The target is a J domain-containing protein from Marinoscillum, possibly a single domain of it.

Target sequence: MNLRAYLIGKKIDPDRLKSNESDLYKSFNIIFSQMHPDSFTAQKLFLINKLRRKYRLEKEPEENAVKQVKKVKPKIVPRLK

Starting nanobody, numbered sequentially rather than by an antibody scheme: EVQLVESGGGLVQPGGSLRLSCAASDYISRLKMIGWYRQAPGKGREFVAAIFQNGRPKYADSVKGRFTISRDNSKNTVYLQMNSLRAEDTAVYYCAALKSFDSIYAYWGQGTQVTVSS

This is the structural model for those sequences.
Amino acid sequence: MNLRAYLIGKKIDPDRLKSNESDLYKSFNIIFSQMHPDSFTAQKLFLINKLRRKYRLEKEPEENAVKQVKKVKPKIVPRLK
Amino acid sequence: EVQLVESGGGLVQPGGSLRLSCAASDYISRLKMIGWYRQAPGKGREFVAAIFQNGRPKYADSVKGRFTISRDNSKNTVYLQMNSLRAEDTAVYYCAALKSFDSIYAYWGQGTQVTVSS
């Protein structure tokens, strides 16, 4: 798992984070490469939650949004005349 | 939903010891991680120690060898034994838990004050 995929899984927009916090993003890449993702989550928990509030992923990237089809077809059809 | 209640904070002299407790409202065996974080005045909240579901502990470098995290599943409680306390350990200590590492929510306690002062 790479940092981009990790951030998407935490609902953090990686492009906004990289653009607005470039030094932090570089640091995260180094640190993330050196430990298990769960250890990274534990060690950075408060900061990750703060960044999620600041740079919330507003919609899933295309690779993660492949099946965002609601399984409920809005059968507005119940109004079938 | 997990409710967490910290206790065991207080005033202690440098070199002293304290044991913090974090009681959970759900079985701690179901949590992926439960741990301790601290916040000194004017600083951000920082990682102290965590215990993972498999029982493996992790520590911040600044506390290794002085602090020990442990759990008692029968009491739904996680402990932080703090030895050789220093003035820089003065902070509000928060317990935090994750049910899933994919979750966007961490459950936090309200904190307990630890003050190390001569």

All structures and effects described here are a structural model's predictions, unverified by experiment.

The first variant was I34T/S103P/I104L. In the starting binder, I34 and S103 had no lasting contact with the target, while I104, in CDR3, lay against target K10 and R52. Carrying these substitutions, the binder formed a weaker predicted interaction than its parent, the starting design. No reliable pose emerged. Proline restricts the backbone and may have bent CDR3 unfavorably, but its effect was not isolated.

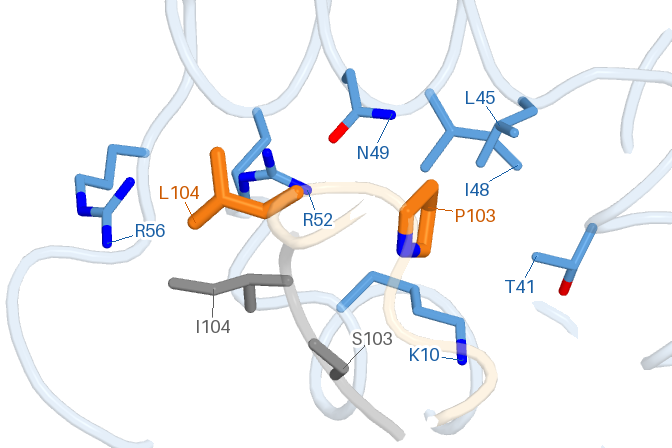
I104L and S103P on the parent's pose near target K10, L45 and R52, with old side chains gray, new ones orange and target residues blue. Here and below, any dashes link polar atoms that lie close in one sampled model; the text goes by what most predictions agree on, which may be fewer bonds.

In F52L/F101H/A106S, the original F52 in CDR2 touched target D38 and A42. F101 rested on target D38 and T41 and hydrogen-bonded through its backbone to K10, while A106 touched target L45. This variant behaved in the model about like the parent, which was retained. The pose shifted: L52 kept only D38, H101 had no stable contact, and S106 stayed on L45 while hydrogen-bonding to target N49. The new hydroxyl's bond may have offset the lost aromatic packing.

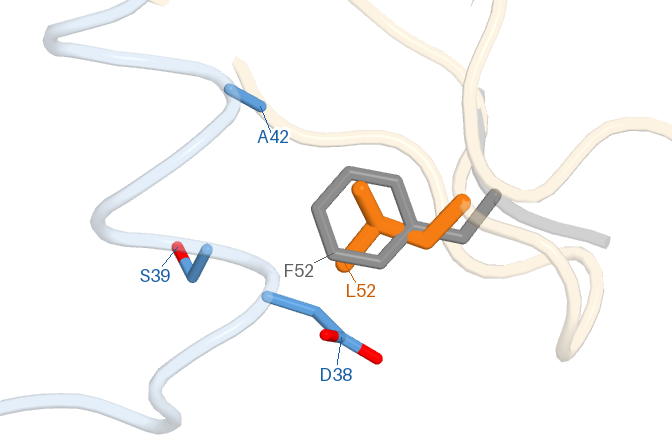
F52L beside target D38, S39 and A42, with the parent laid onto the new pose.

Next came K58A/L98N/A106S. Binder K58 grazed target S39, and both L98 and A106 leaned on target L45. The substitutions reduced predicted affinity, and the binder could not be placed with confidence. Two polar side chains probably made a poor cover for the hydrophobic L45, although A106S had been accommodated in the previous combination.

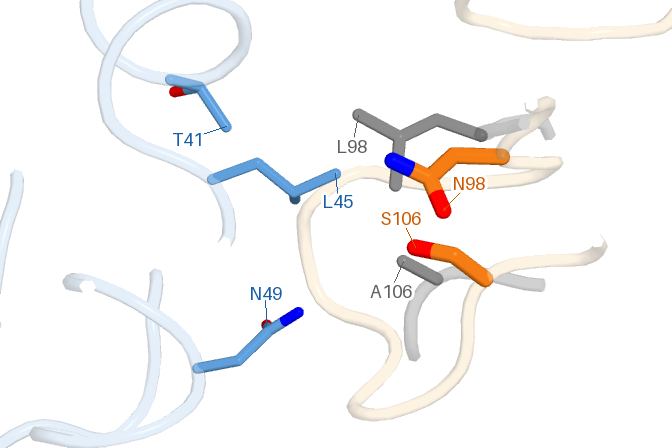
A106S and L98N near target T41, L45 and N49.

A50L/F101I/D102E replaced the binder's ring on target D38 and T41, along with two marginal contacts, A50 with target A42 and D102 with target G9 and K10. With these in place, the binder was predicted to bind far worse, and the model found no convincing pose. Leucine may have crowded A42, or branched isoleucine may have fitted poorly where a flat ring had lain.

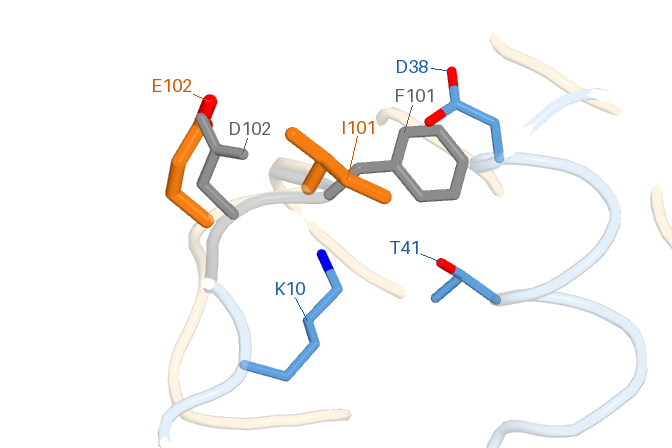
F101I and D102E on the parent's pose near target K10, D38 and T41.

A96K/F101L/D102T changed the same CDR3 pair and also A96, which brushed target L45. Checked in silico, it looked like a large downgrade. With no dependable pose, the cause was uncertain, but a long, charged lysine would be costly to bury near L45.

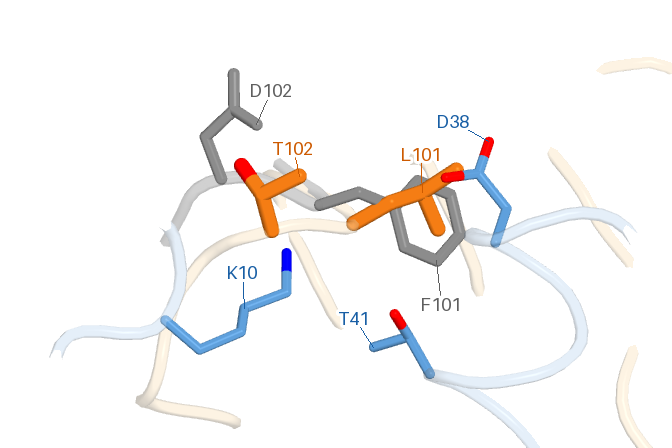
F101L and D102T on the parent's pose near target K10, D38 and T41.

F101T/S103W/I104D altered both CDR3 side chains that packed on the target, F101 at D38 and T41 and I104 at K10 and R52, plus the noncontacting S103. After these substitutions, the binder was expected to bind much more loosely, and its position was unresolved. Aspartate might seem a natural partner for lysine and arginine, but isoleucine had probably been using their hydrocarbon stems, which a carboxylate covers poorly.

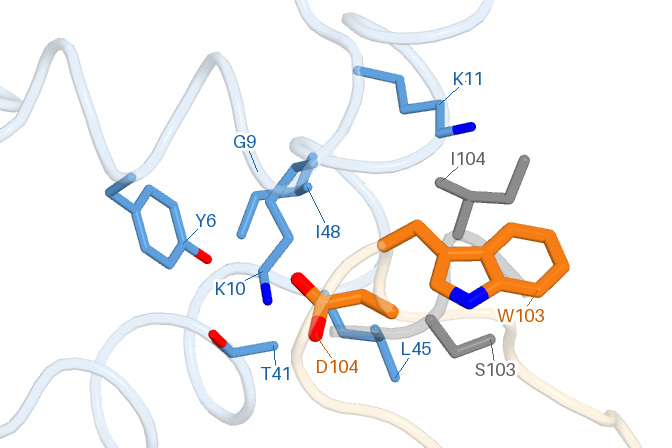
I104D and S103W on the parent's pose near target K10, K11, T41 and L45.

In M33Y/F52N/L98Y, the old M33 in CDR1 touched target A42, F52 covered target D38 and A42, and L98 met target L45. Carrying this set, the binder formed a much weaker predicted interaction than the parent, with no credible pose. The tyrosines may have been too bulky, while asparagine offered little nonpolar surface in place of the ring.

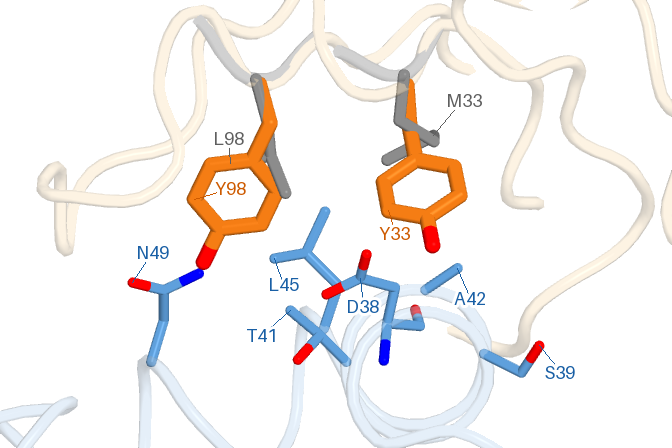
L98Y and M33Y on the parent's pose near target D38, A42 and L45.

F52G/D102P/I104T removed the binder's ring from target D38 and A42 and changed D102 and I104, the former lightly touching target G9 and K10 and the latter set against K10 and R52. The variant behaved in the model as a severely compromised binder. No pose was trustworthy, but lost packing at both 52 and 104, or strain from the proline, could account for the result.

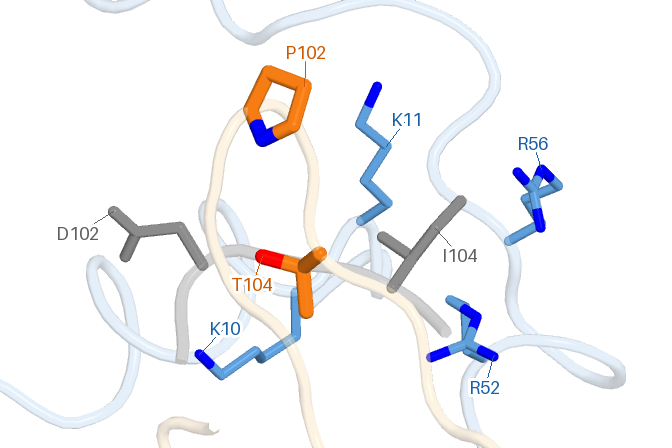
I104T and D102P on the parent's pose near target K10, K11 and R52.

F52W/F101R/D102G exchanged both binder phenylalanines that flanked target D38, together with D102 at the edge of target G9 and K10. These substitutions sharply reduced predicted affinity and left the pose uncertain. Arginine could in principle pair with D38, but it would also bring positive charge near K10, and glycine may have loosened the loop.

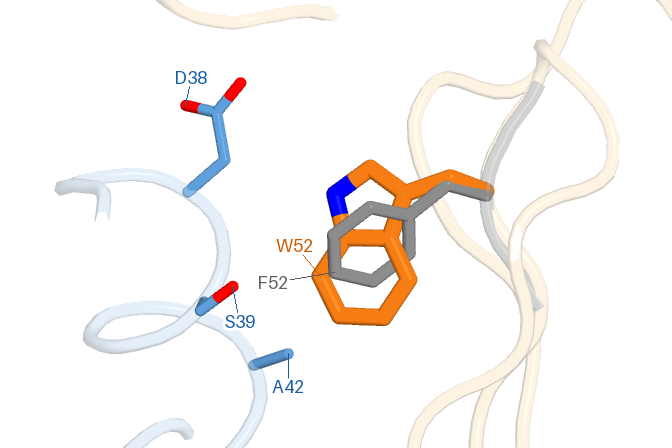
F52W on the parent's pose beside target D38, S39 and A42.

A96L/S103A/I104T enlarged binder A96 at the fringe of target L45, trimmed the noncontacting S103 and replaced I104 against target K10 and R52. This binder was predicted to bind far worse, and again no firm pose was found. Threonine keeps isoleucine's branching with less hydrocarbon, so it may have packed poorly; leucine at 96 may also have lacked room.

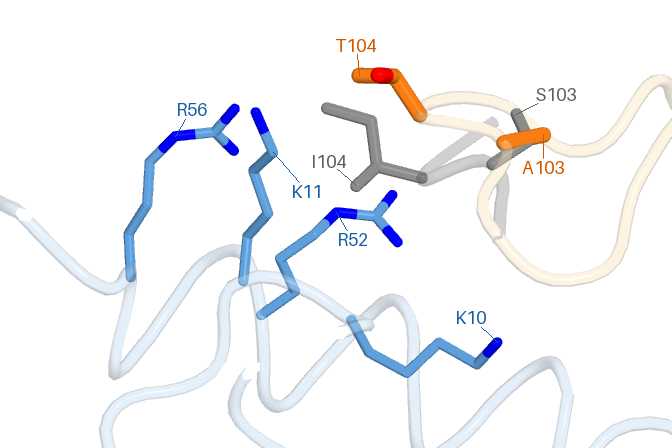
I104T and S103A on the parent's pose near target K10, K11 and R52.

L98H/F101R/I104T changed the binder residues lying on target L45, on D38 and T41, and on K10 and R52, respectively. In silico, it looked like a steep downgrade, with no well-defined placement. Making all three positions polar probably stripped CDR3 of much of its hydrophobic contact surface.

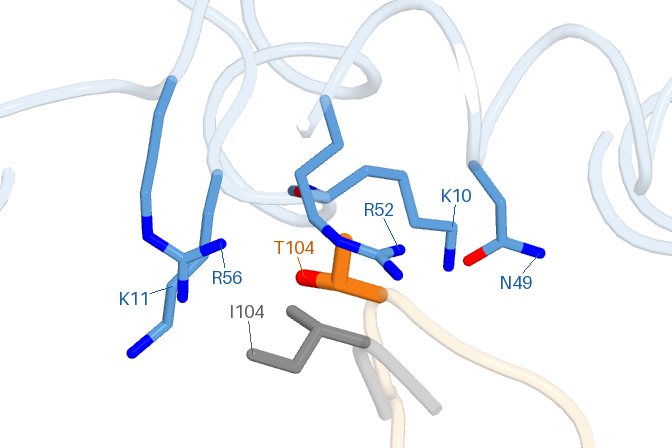
I104T on the parent's pose near target K10, N49 and R52.

K58N/I104L/Y105K replaced binder K58, which only skimmed target S39, I104 on target K10 and R52, and Y105, which had no persistent contact. After these substitutions, the binder was predicted to bind more tightly, and the variant became the parent. N58 packed against S39 and hydrogen-bonded to target Q43. L104 settled onto target T41, L45 and I48, with a backbone hydrogen bond to N49, while K105 made no lasting contact. Binder A106 and W108 gave up their packing on L45, and Y37 its packing on A42.

Leucine branches farther from the backbone than isoleucine, which may have helped it reach the hydrophobic L45 and I48, and the short amide at 58 seemed well matched to its polar neighbors. Neither could take sole credit, and I104L had also appeared in the first variant, which was predicted to be weaker.

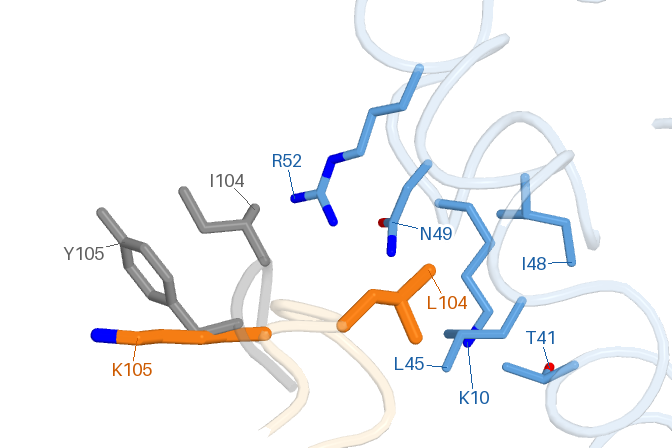
I104L and Y105K near target T41, L45, I48 and N49, with the parent laid onto the new pose.

I34T/P57T/K99Y changed one residue in each CDR, none of them in sustained contact with the target. Carrying them, the binder formed a stronger predicted interaction than the parent and replaced it. The new residues made no stable contacts either, so the contacts did not explain the gain. An indirect effect on loop shape was possible.

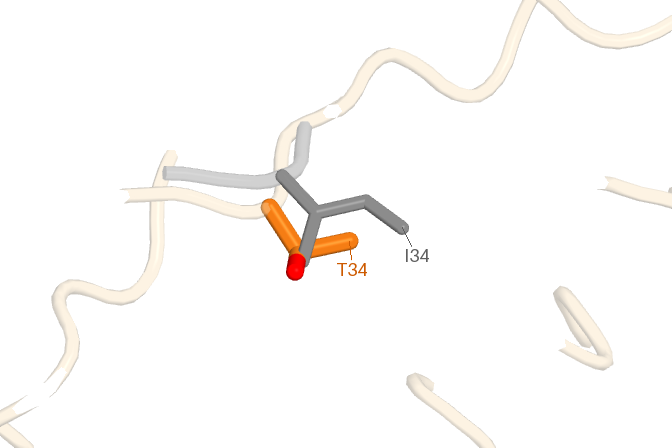
I34T, with no target residue close enough to be drawn.

In the parent of Y59I/L104P/A106V, Y59 hydrogen-bonded through its backbone to target Q43, L104 spanned target T41, L45, I48, N49 and R52, and A106 grazed L45. The variant behaved in the model as a much poorer binder. I59 only brushed Q43, P104 only brushed R52, and binder D102 lost a backbone hydrogen bond to R52. V106 and binder Y37 now packed on L45, but this apparently could not replace the leucine's broad contact.

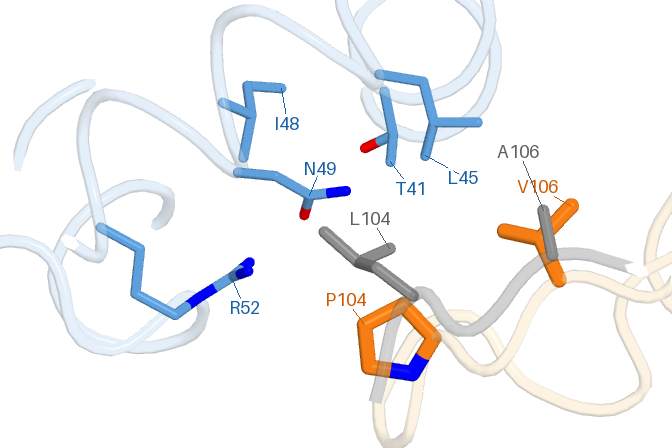
L104P and A106V near target T41, L45, I48 and R52.

F52L/S103A/L104I altered binder F52, by now on target D38, S39 and A42, and S103, which skimmed target R52, and it returned L104 on the patch around target L45 to isoleucine. The substitutions greatly reduced predicted affinity. L52 hardly reached D38 and S39, A103 made no regular contact, and I104 lay on target K10 and T41 instead. Binder R56 lost its hydrogen bonds to target H36 and S39, and D102 its bond to R52, though binder Y37 and W108 gained packing on L45. Side-chain shape at 104 probably mattered. F52L may have contributed too, although it had been tolerated in another combination and pose.

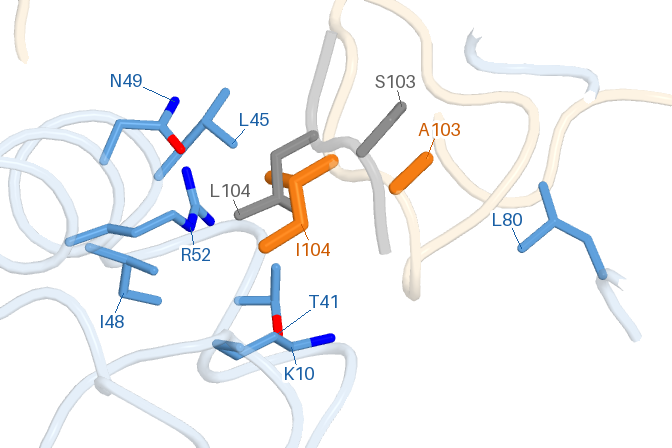
L104I and S103A near target K10, T41, L45 and R52.

A50Y/R56L/S103Y replaced binder R56, which lay against target H36 and hydrogen-bonded to H36 and S39, and enlarged A50 and S103, which just reached target A42 and R52, respectively. With these in place, the binder was predicted to bind worse, so the parent stayed. Y50 packed on S39 and A42 and hydrogen-bonded to S39, L56 had no stable contact, and Y103 remained peripheral. Binder F47 lost its packing on A42, N58 on S39 and Y37 on target F46, despite some gains at target L45 and K10. Leucine could not supply arginine's hydrogen bonds, and the tyrosine at 50 may have displaced its neighbors.

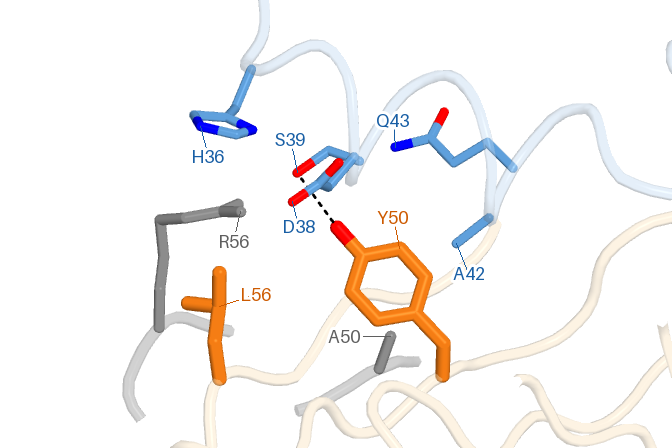
A50Y and R56L near target H36, S39, A42 and Q43.

The best design overall carried I34T/P57T/K58N/K99Y/I104L/Y105K. It was predicted to bind far better than the starting nanobody, with moderate confidence in the modelled interface.

Final sequence: EVQLVESGGGLVQPGGSLRLSCAASDYISRLKMTGWYRQAPGKGREFVAAIFQNGRTNYADSVKGRFTISRDNSKNTVYLQMNSLRAEDTAVYYCAALYSFDSLKAYWGQGTQVTVSS

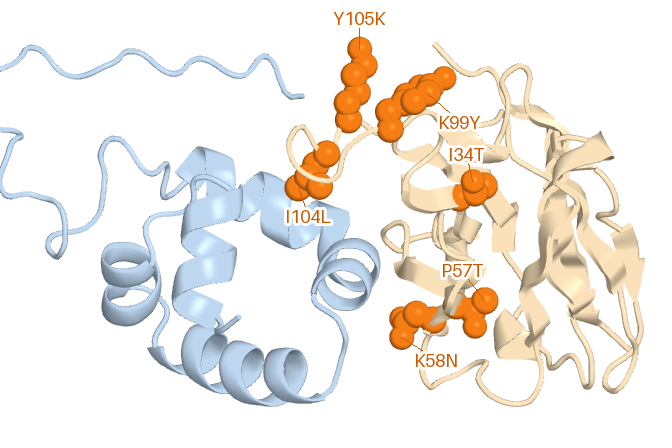
The whole final complex, with the target pale blue, the binder pale orange and side chains that differ from the start as orange spheres.

The predictions favor a binder that covers the target's helical surface from D38 to R52 with nonpolar side chains and adds hydrogen bonds around them. In CDR3, they favor leucine at 104 over target T41, L45 and I48, and phenylalanine at 101 on target D38 and T41, with the backbones of 101 and 102 bonding to target K10 and R52. In CDR2, they favor phenylalanine at 52 over target D38, S39 and A42, arginine at 56 for H36 and S39, and asparagine at 58 for S39 and Q43, which the backbone of Y59 also engaged. Binder M33, Y37 and F47 met target A42, and framework Y37, R45 and W108 packed on target F46. Those framework residues were never varied.

The predictions argue against polar residues or proline at 104, replacing L98, bulky residues at 50 or 96, and prolines at 102 or 103. Replacing F101 was tolerated only once, with a shifted pose. Because every variant combined several substitutions, each of these preferences remains an inference.